Engineer: The target is a nucleotidyltransferase domain-containing protein from Chloroflexota, and the starting design is a 69-residue minibinder.

Target: MFDWLLDVIHMTGELSTITPEQMEAYRRTARRREAQAVRAAAARRERALSVARTAAQLLKEQYAATRVVLYGSALDPRRFGQHSDIDLAAEGISPADFWRAWGAVEQLAPEFEINLIPLETASPSLLDHINTQGIEL

Starting design: MKLTKEEQKEAKKELKELVKILKKLKGTPEYKKLLEEEAIKVGQEIANNPGYIPYFREINRAINEIEKQ

Predicted starting complex, target first:
């Protein structure tokens, strides 16, 4: 028995079972899955924006915040991933209340990690980033 | 930007030490002063390395747990 003949038969069988229609069906399924992932990420980002707006209202109403700015990856649909944080900066919150304020906004949405920084003590480079890239809430 | 393993180890050590101090100081004027000092650091240290954000988040959680007790 010729081993090379068995190898040729095996290779030929594999090639004959892969049709253009099968390759296109695979590509359609891959495109559909990719589109679903894009939609899920967009939906998650919309939830993050809603949480950020609610957090800003809480900070202004209960903690004397005069400005709340959303910055970071939540502003960019292509960068906001499944593990991305909600980055907030706030002005007007007393240092004595800062940690309680942060704790309160964290309780709004267990789905997200929420970061809070005080604008009053942020470095000039961080302030420039927030003021040029951020969205006031 | 992420912290190195050595930076992570040091940050965790500082967190543990800070929590011990805060528990001893609870109910005193020094407790409030230390909370204010740590809040001021958040903006300053994040500007140098945003990889410290998760550690400040853990400080926040620790402080809020102390406040409950």
């Amino acid at each position: 028995m010729f081993d090379w003949l068995l190898d040729v038969i095996h290779m030929t069988g594999e090639l004959s079972t892969i049709t253009p229609e099968q390759m296109e069906a695979y590509r359609r399924t891959a495109r559909r899955r990719e589109a679903q992932a894009v939609r899920a990420a967009a939906a998650r980002r919309e939830r993050a924006l809603s949480v950020a707006r609610t957090a800003a209202q809480l900070l202004k109403e209960q903690y004397a915040a005069t400005r709340v700015v959303l910055y970071g990856s939540a502003l960019d649909p292509r960068r906001f991933g499944q593990h991305s944080d909600i980055d907030l900066a706030a002005e007007g919150i007393s240092p004595a209340d800062f940690w309680r304020a942060w704790g309160a906004v964290e309780q709004l949405a267990p789905e997200f990690e929420i970061n809070l920084i005080p604008l009053e003590t942020a470095s000039p480079s961080l302030l420039d980033h927030i003021n040029t890239q951020g969205i006031e809430l | 930007m992420k912290l190195t393993k050595e930076e992570q180890k040091e940050a965790k050590k500082e967190l543990k030490e800070l929590v011990k101090i805060l528990k001893k100081l609870k109910g005193t004027p020094e407790y409030k002063k230390l909370l204010e000092e740590e809040a001021i650091k958040v903006g300053q240290e994040i500007a140098n390395n945003p990889g410290y954000i998760p550690y400040f988040r853990e400080i926040n959680r620790a402080i809020n747990e102390i406040e409950k007790q």

How does the binder sit?

Analyst: Its second and third helices lie against a target patch that includes Phe98, Trp99, Trp102, Ile117 and Pro118. The second helix makes mostly packing contacts, while the third also reaches the target's acidic Asp85, Glu106 and Glu113. All structures here, and all verdicts on whether binding rises, falls or holds, come from computation rather than measurement.

Engineer: What happens with p.Glu67Asn, near the end of the binder's third helix?

Analyst: It is predicted to be neutral, so the starting sequence remains the working design. Glutamate and asparagine both only graze the target's Arg100, which suggests the charge contributes little here.

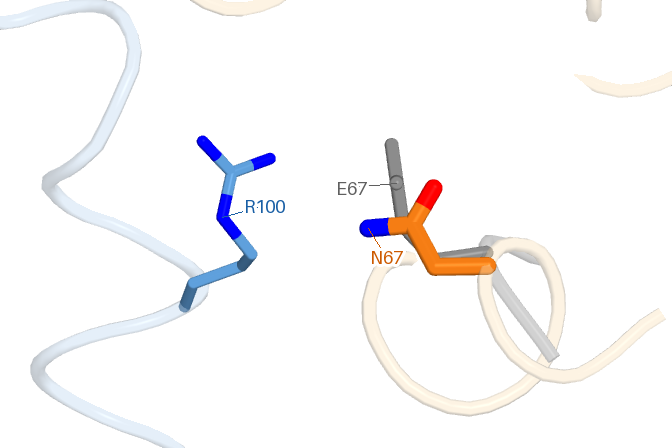
The p.Glu67Asn substitution beside target Arg100, with the old side chain gray, the new one orange and target residues blue. Throughout, dashed lines are the polar contacts of just the one model drawn; the text counts only contacts that most of the models share.

Engineer: And p.Arg61Pro, in the same helix?

Analyst: That variant is a poorer predicted binder. Arg61 forms salt bridges with the target's Glu106 and Glu113, whereas the proline variant cannot be placed reliably. Proline removes the charge and lacks the backbone NH a helix needs, and either could matter.

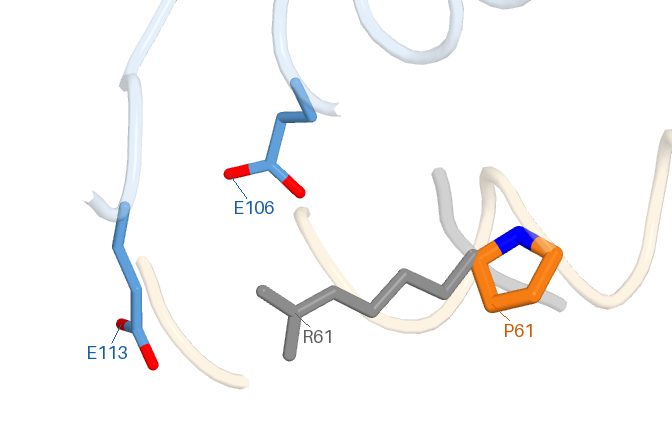
The p.Arg61Pro substitution with target Glu106 and Glu113.

Engineer: What about p.Gln44Pro, in the second helix?

Analyst: It underperforms in silico by a wide margin. Gln44 only brushes the target's Thr121, yet the variant has no dependable docked position. With so little contact to lose, disruption of the helix is the likely cause.

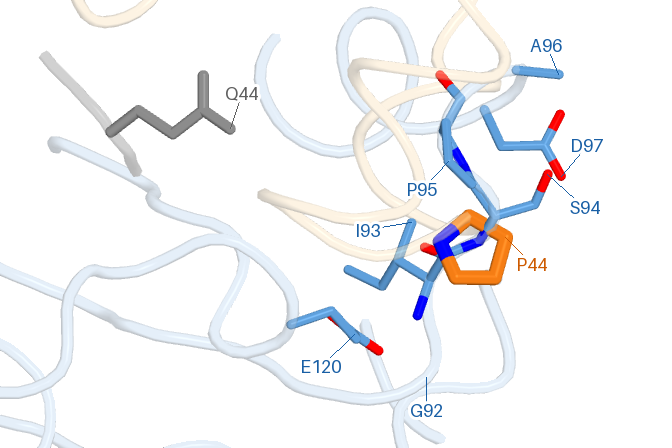
The p.Gln44Pro variant laid onto the earlier pose, near target Pro95, Ala96 and Glu120.

Engineer: How does p.Asn64Gln fare, in the third helix?

Analyst: It is level by the score and is not adopted. Both amides hydrogen-bond to the backbone of the target's Trp99. The longer glutamine also rests on target Gly103, without evident gain.

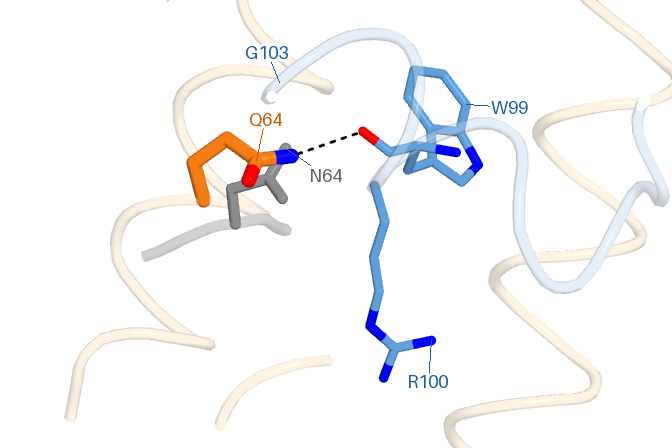
The p.Asn64Gln substitution with target Trp99, Arg100 and Gly103.

Engineer: And p.Asn64Lys at the same position?

Analyst: Lysine is predicted to be deleterious. The complex becomes uncertain, so I cannot say whether the bond to the target's Trp99 survives. Since either amide serves, the trouble may be a positive charge near target Arg100.

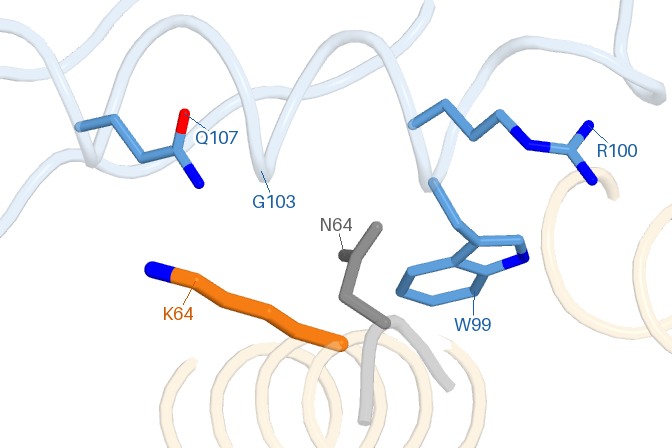
The p.Asn64Lys substitution with target Trp99, Arg100, Gly103 and Gln107.

Engineer: What does p.Ala47Pro do in the second helix?

Analyst: It gives a far poorer predicted binder. Ala47 nestles against the target's Ser123 and Leu126, but with proline no trustworthy pose emerges. Alanine suits a helix, and proline probably distorts this stretch of it.

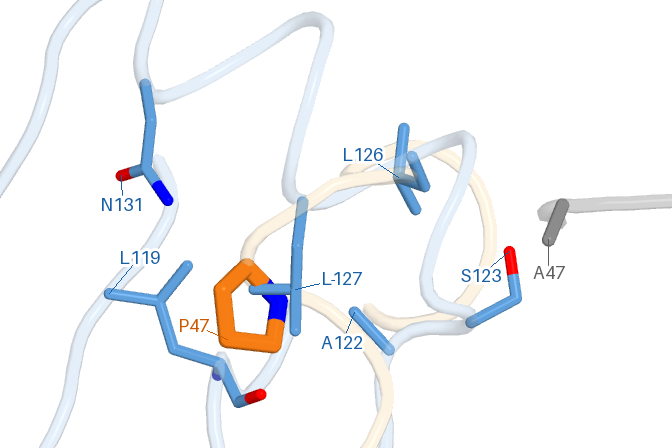
The p.Ala47Pro variant laid onto the earlier pose, near target Ser123 and Leu126.

Engineer: What about p.Ile59Phe, in the third helix?

Analyst: This variant outperforms in silico and becomes the working design. Both side chains lie against the target's Trp99, and the broad aromatic ring plausibly covers the indole better. The gain comes even though binder Ile63 loses touch with that tryptophan.

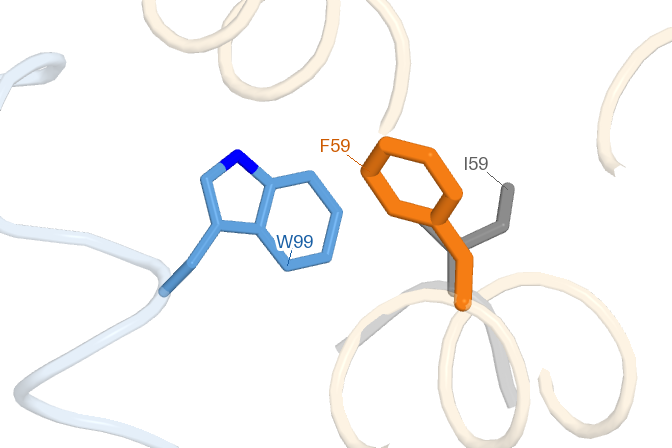
The p.Ile59Phe substitution with target Trp99.

Engineer: How does p.Ala39Leu compare, in the second helix?

Analyst: It is inferior by the score. Leucine keeps alanine's contacts with the target's Pro95, Phe98 and Trp99 and adds Pro118, while binder Ile63 returns to Trp99. However, binder Glu36 leaves target Ala96, binder Val42 leaves Phe98, and binder Ile40 loses its backbone hydrogen bond to target Thr121. The extra bulk seems to wedge the helix away.

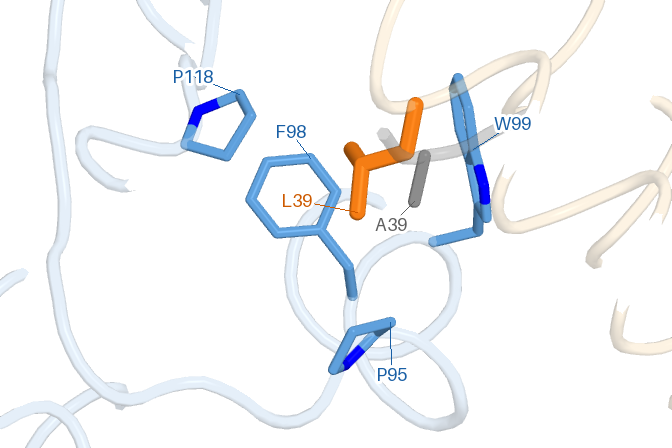
The p.Ala39Leu substitution with target Pro95, Phe98, Trp99 and Pro118.

Engineer: And p.Phe56Tyr, in the third helix?

Analyst: It underperforms in silico. Phenylalanine sits against the target's Trp102, and tyrosine touches Trp99 as well. Meanwhile, the binder loses Ile40's hydrogen bond to target Thr121 and Val42's contact with target Ile117. The hydroxyl may fit awkwardly in these nonpolar surroundings and shift the binder.

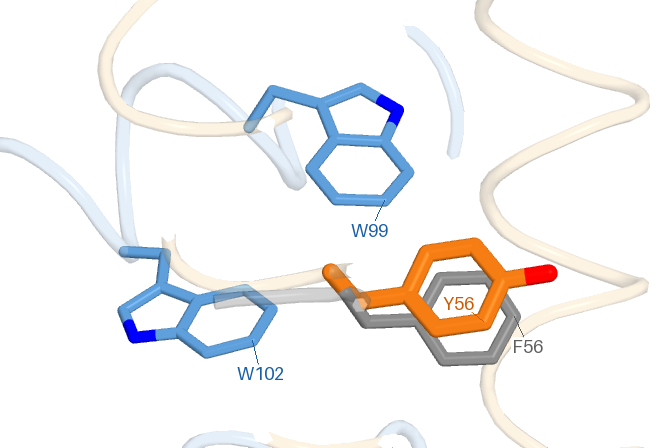
The p.Phe56Tyr substitution with target Trp99 and Trp102.

Engineer: What comes of p.Glu38Gln, in the second helix?

Analyst: The substitution is predicted to be neutral, and Glu38 stays. Both residues lean on the target's Trp99, so their shared shape appears to matter more than the charge.

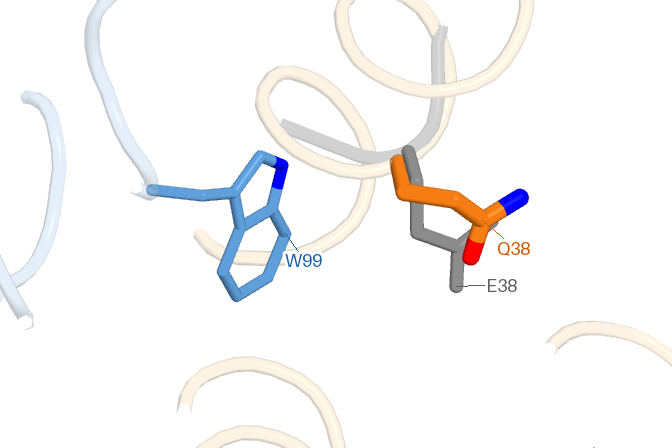
The p.Glu38Gln substitution with target Trp99.

Engineer: Returning to position 59, what about p.Phe59Val?

Analyst: Valine makes a poorer predicted binder. It still touches the target's Trp99, and binder Ile63 regains its contact there, but that apparently cannot replace the ring. Phenylalanine beats both isoleucine and valine in the predictions, consistent with a need for a broad surface.

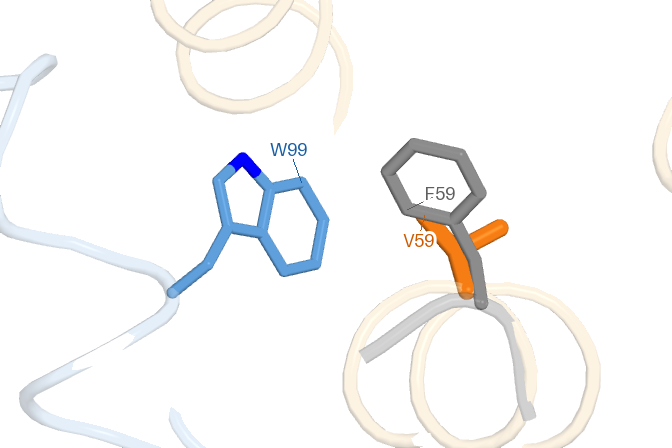
The p.Phe59Val substitution with target Trp99.

Engineer: And its neighbor, with p.Asn60Ile?

Analyst: That is predicted to be deleterious. Isoleucine keeps asparagine's packing against the target's Trp99 and Trp102 but cannot hydrogen-bond to Glu106. The salt bridge to Glu106 passes from binder Arg61 to Arg57, which leaves target Trp102. Binder Val42 also loses target Ile117, although Ile63 regains Trp99. A branched, nonpolar side chain may crowd this spot.

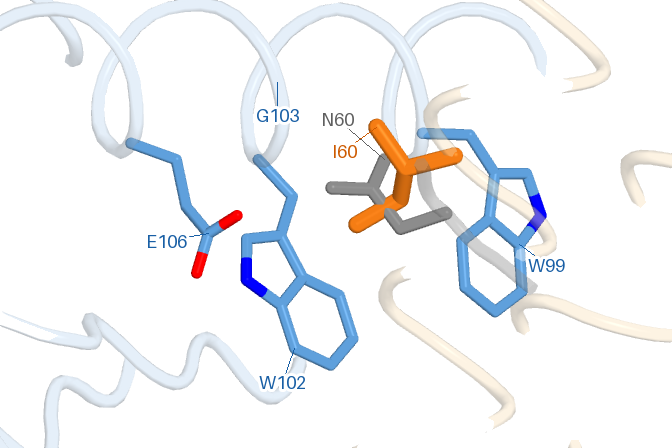
The p.Asn60Ile substitution with target Trp99, Trp102, Gly103 and Glu106.

Engineer: What about p.Asn60Ser?

Analyst: Serine is superior by the score and joins Phe59 in the working design. It keeps contact with both target tryptophans, and binder Ile63 returns to Trp99. Like isoleucine, it gives up the hydrogen bond to target Glu106, so that bond looks dispensable. A small polar side chain probably fits more comfortably here.

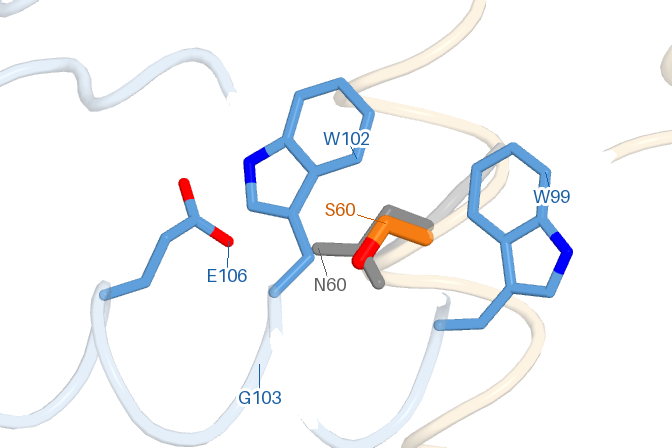
The p.Asn60Ser substitution with target Trp99, Trp102, Gly103 and Glu106.

Engineer: How does p.Arg61Asn do?

Analyst: It underperforms in silico. Arginine's salt bridges to the target's Glu106 and Glu113 disappear, and the shorter, uncharged asparagine finds no lasting partner. Together with the proline result, this suggests that reach and positive charge matter here.

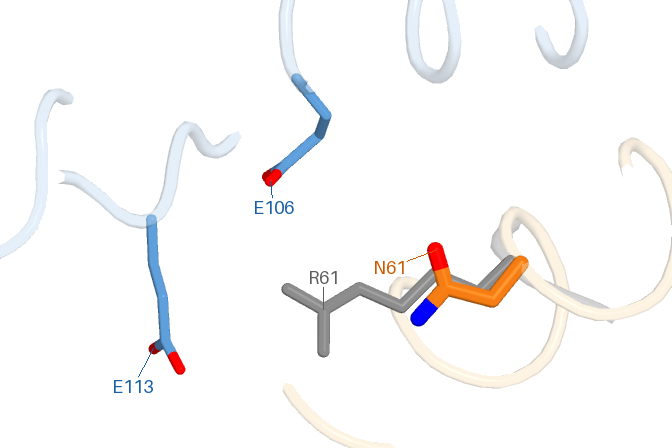
The p.Arg61Asn substitution with target Glu106 and Glu113.

Engineer: And p.Arg57Trp, one helical turn earlier?

Analyst: The variant is inferior by the score. Tryptophan preserves packing against the target's Trp102 and Glu113 and the hydrogen bond to Asn115, and binder Val42 now reaches Trp102. But arginine's salt bridges to target Asp85 and Glu113 are gone, as is its contact with Glu106. Aromatic bulk seems a poor trade for charge beside these carboxylates.

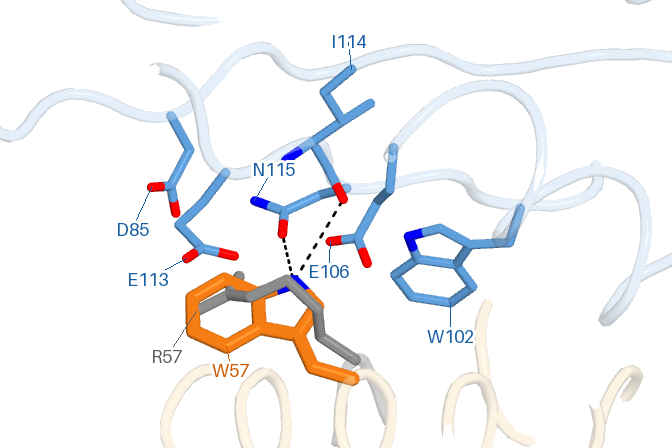
The p.Arg57Trp substitution with target Asp85, Trp102, Glu106, Glu113 and Asn115.

Engineer: What happens with p.Val42Phe, in the second helix?

Analyst: It is a better predicted binder and becomes the working design. Phenylalanine keeps valine's contacts with the target's Phe98, Trp99, Ile117 and Pro118 and extends to Trp102, probably filling this hydrophobic hollow more completely. Binder Ile53 gains target Ile117, while binder Ile40 trades its packing and hydrogen bond at target Thr121 for contact with Pro95. That bond is therefore apparently not essential.

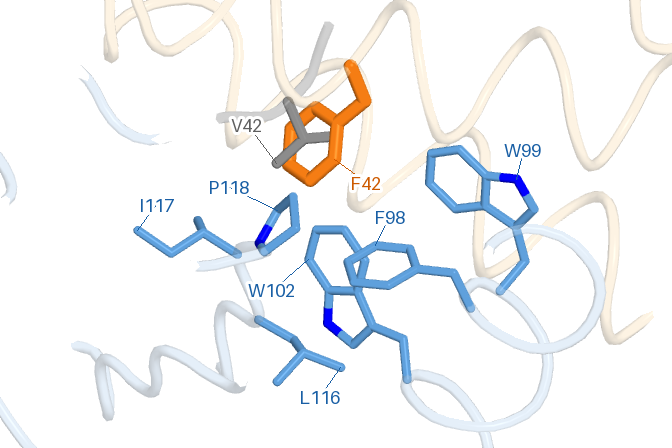
The p.Val42Phe substitution with target Phe98, Trp99, Trp102, Ile117 and Pro118.

Engineer: And p.Lys32Glu, earlier in that helix?

Analyst: It performs about equally in silico, so Lys32 stays. Lysine rests on the target's Ala96, whereas glutamate forms a salt bridge with Arg100, and binder Glu67 also packs against that arginine. The contacts do not explain why the new charge pair brings no gain.

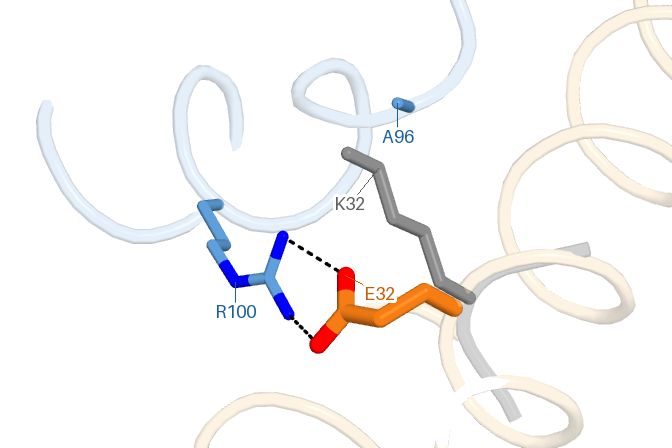
The p.Lys32Glu substitution with target Ala96 and Arg100.

Engineer: Which design comes out best overall?

Analyst: The one carrying p.Val42Phe, p.Ile59Phe and p.Asn60Ser. It is a far better predicted binder than the start, and its interface is modelled with confidence. In this complex, binder Ser60 also hydrogen-bonds to the backbone of the target's Trp99, and binder Glu67 pairs with target Arg100.

Final design: MKLTKEEQKEAKKELKELVKILKKLKGTPEYKKLLEEEAIKFGQEIANNPGYIPYFREFSRAINEIEKQ

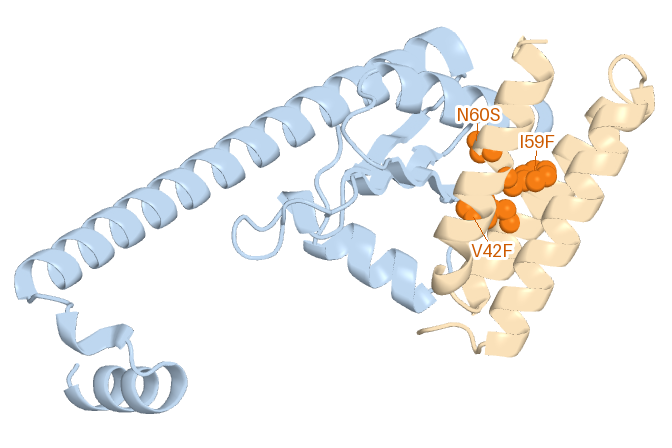
The whole final complex, with the target pale blue, the binder pale orange and side chains that differ from the start as orange spheres.

Engineer: So what does this target want from a binder?

Analyst: The predictions favor aromatic packing around the target's Trp99 and Trp102, with phenylalanine at binder positions 42, 56 and 59. Close by, they favor small residues, alanine at 39 and serine at 60. Arginines at 57 and 61 complement the target's acidic Asp85, Glu106 and Glu113, and an amide at 64 suits the backbone of Trp99. Binder positions 32, 38 and 67 tolerate the charge changes tried.

The predictions argue against proline within the contacting helices, leucine at 39, isoleucine at 60, tyrosine at 56, smaller aliphatic residues at 59, lysine at 64 and the loss of either arginine. Added bulk appears useful where it fills hydrophobic space, but costly where it displaces neighbors or sacrifices the salt bridges to the acidic patch.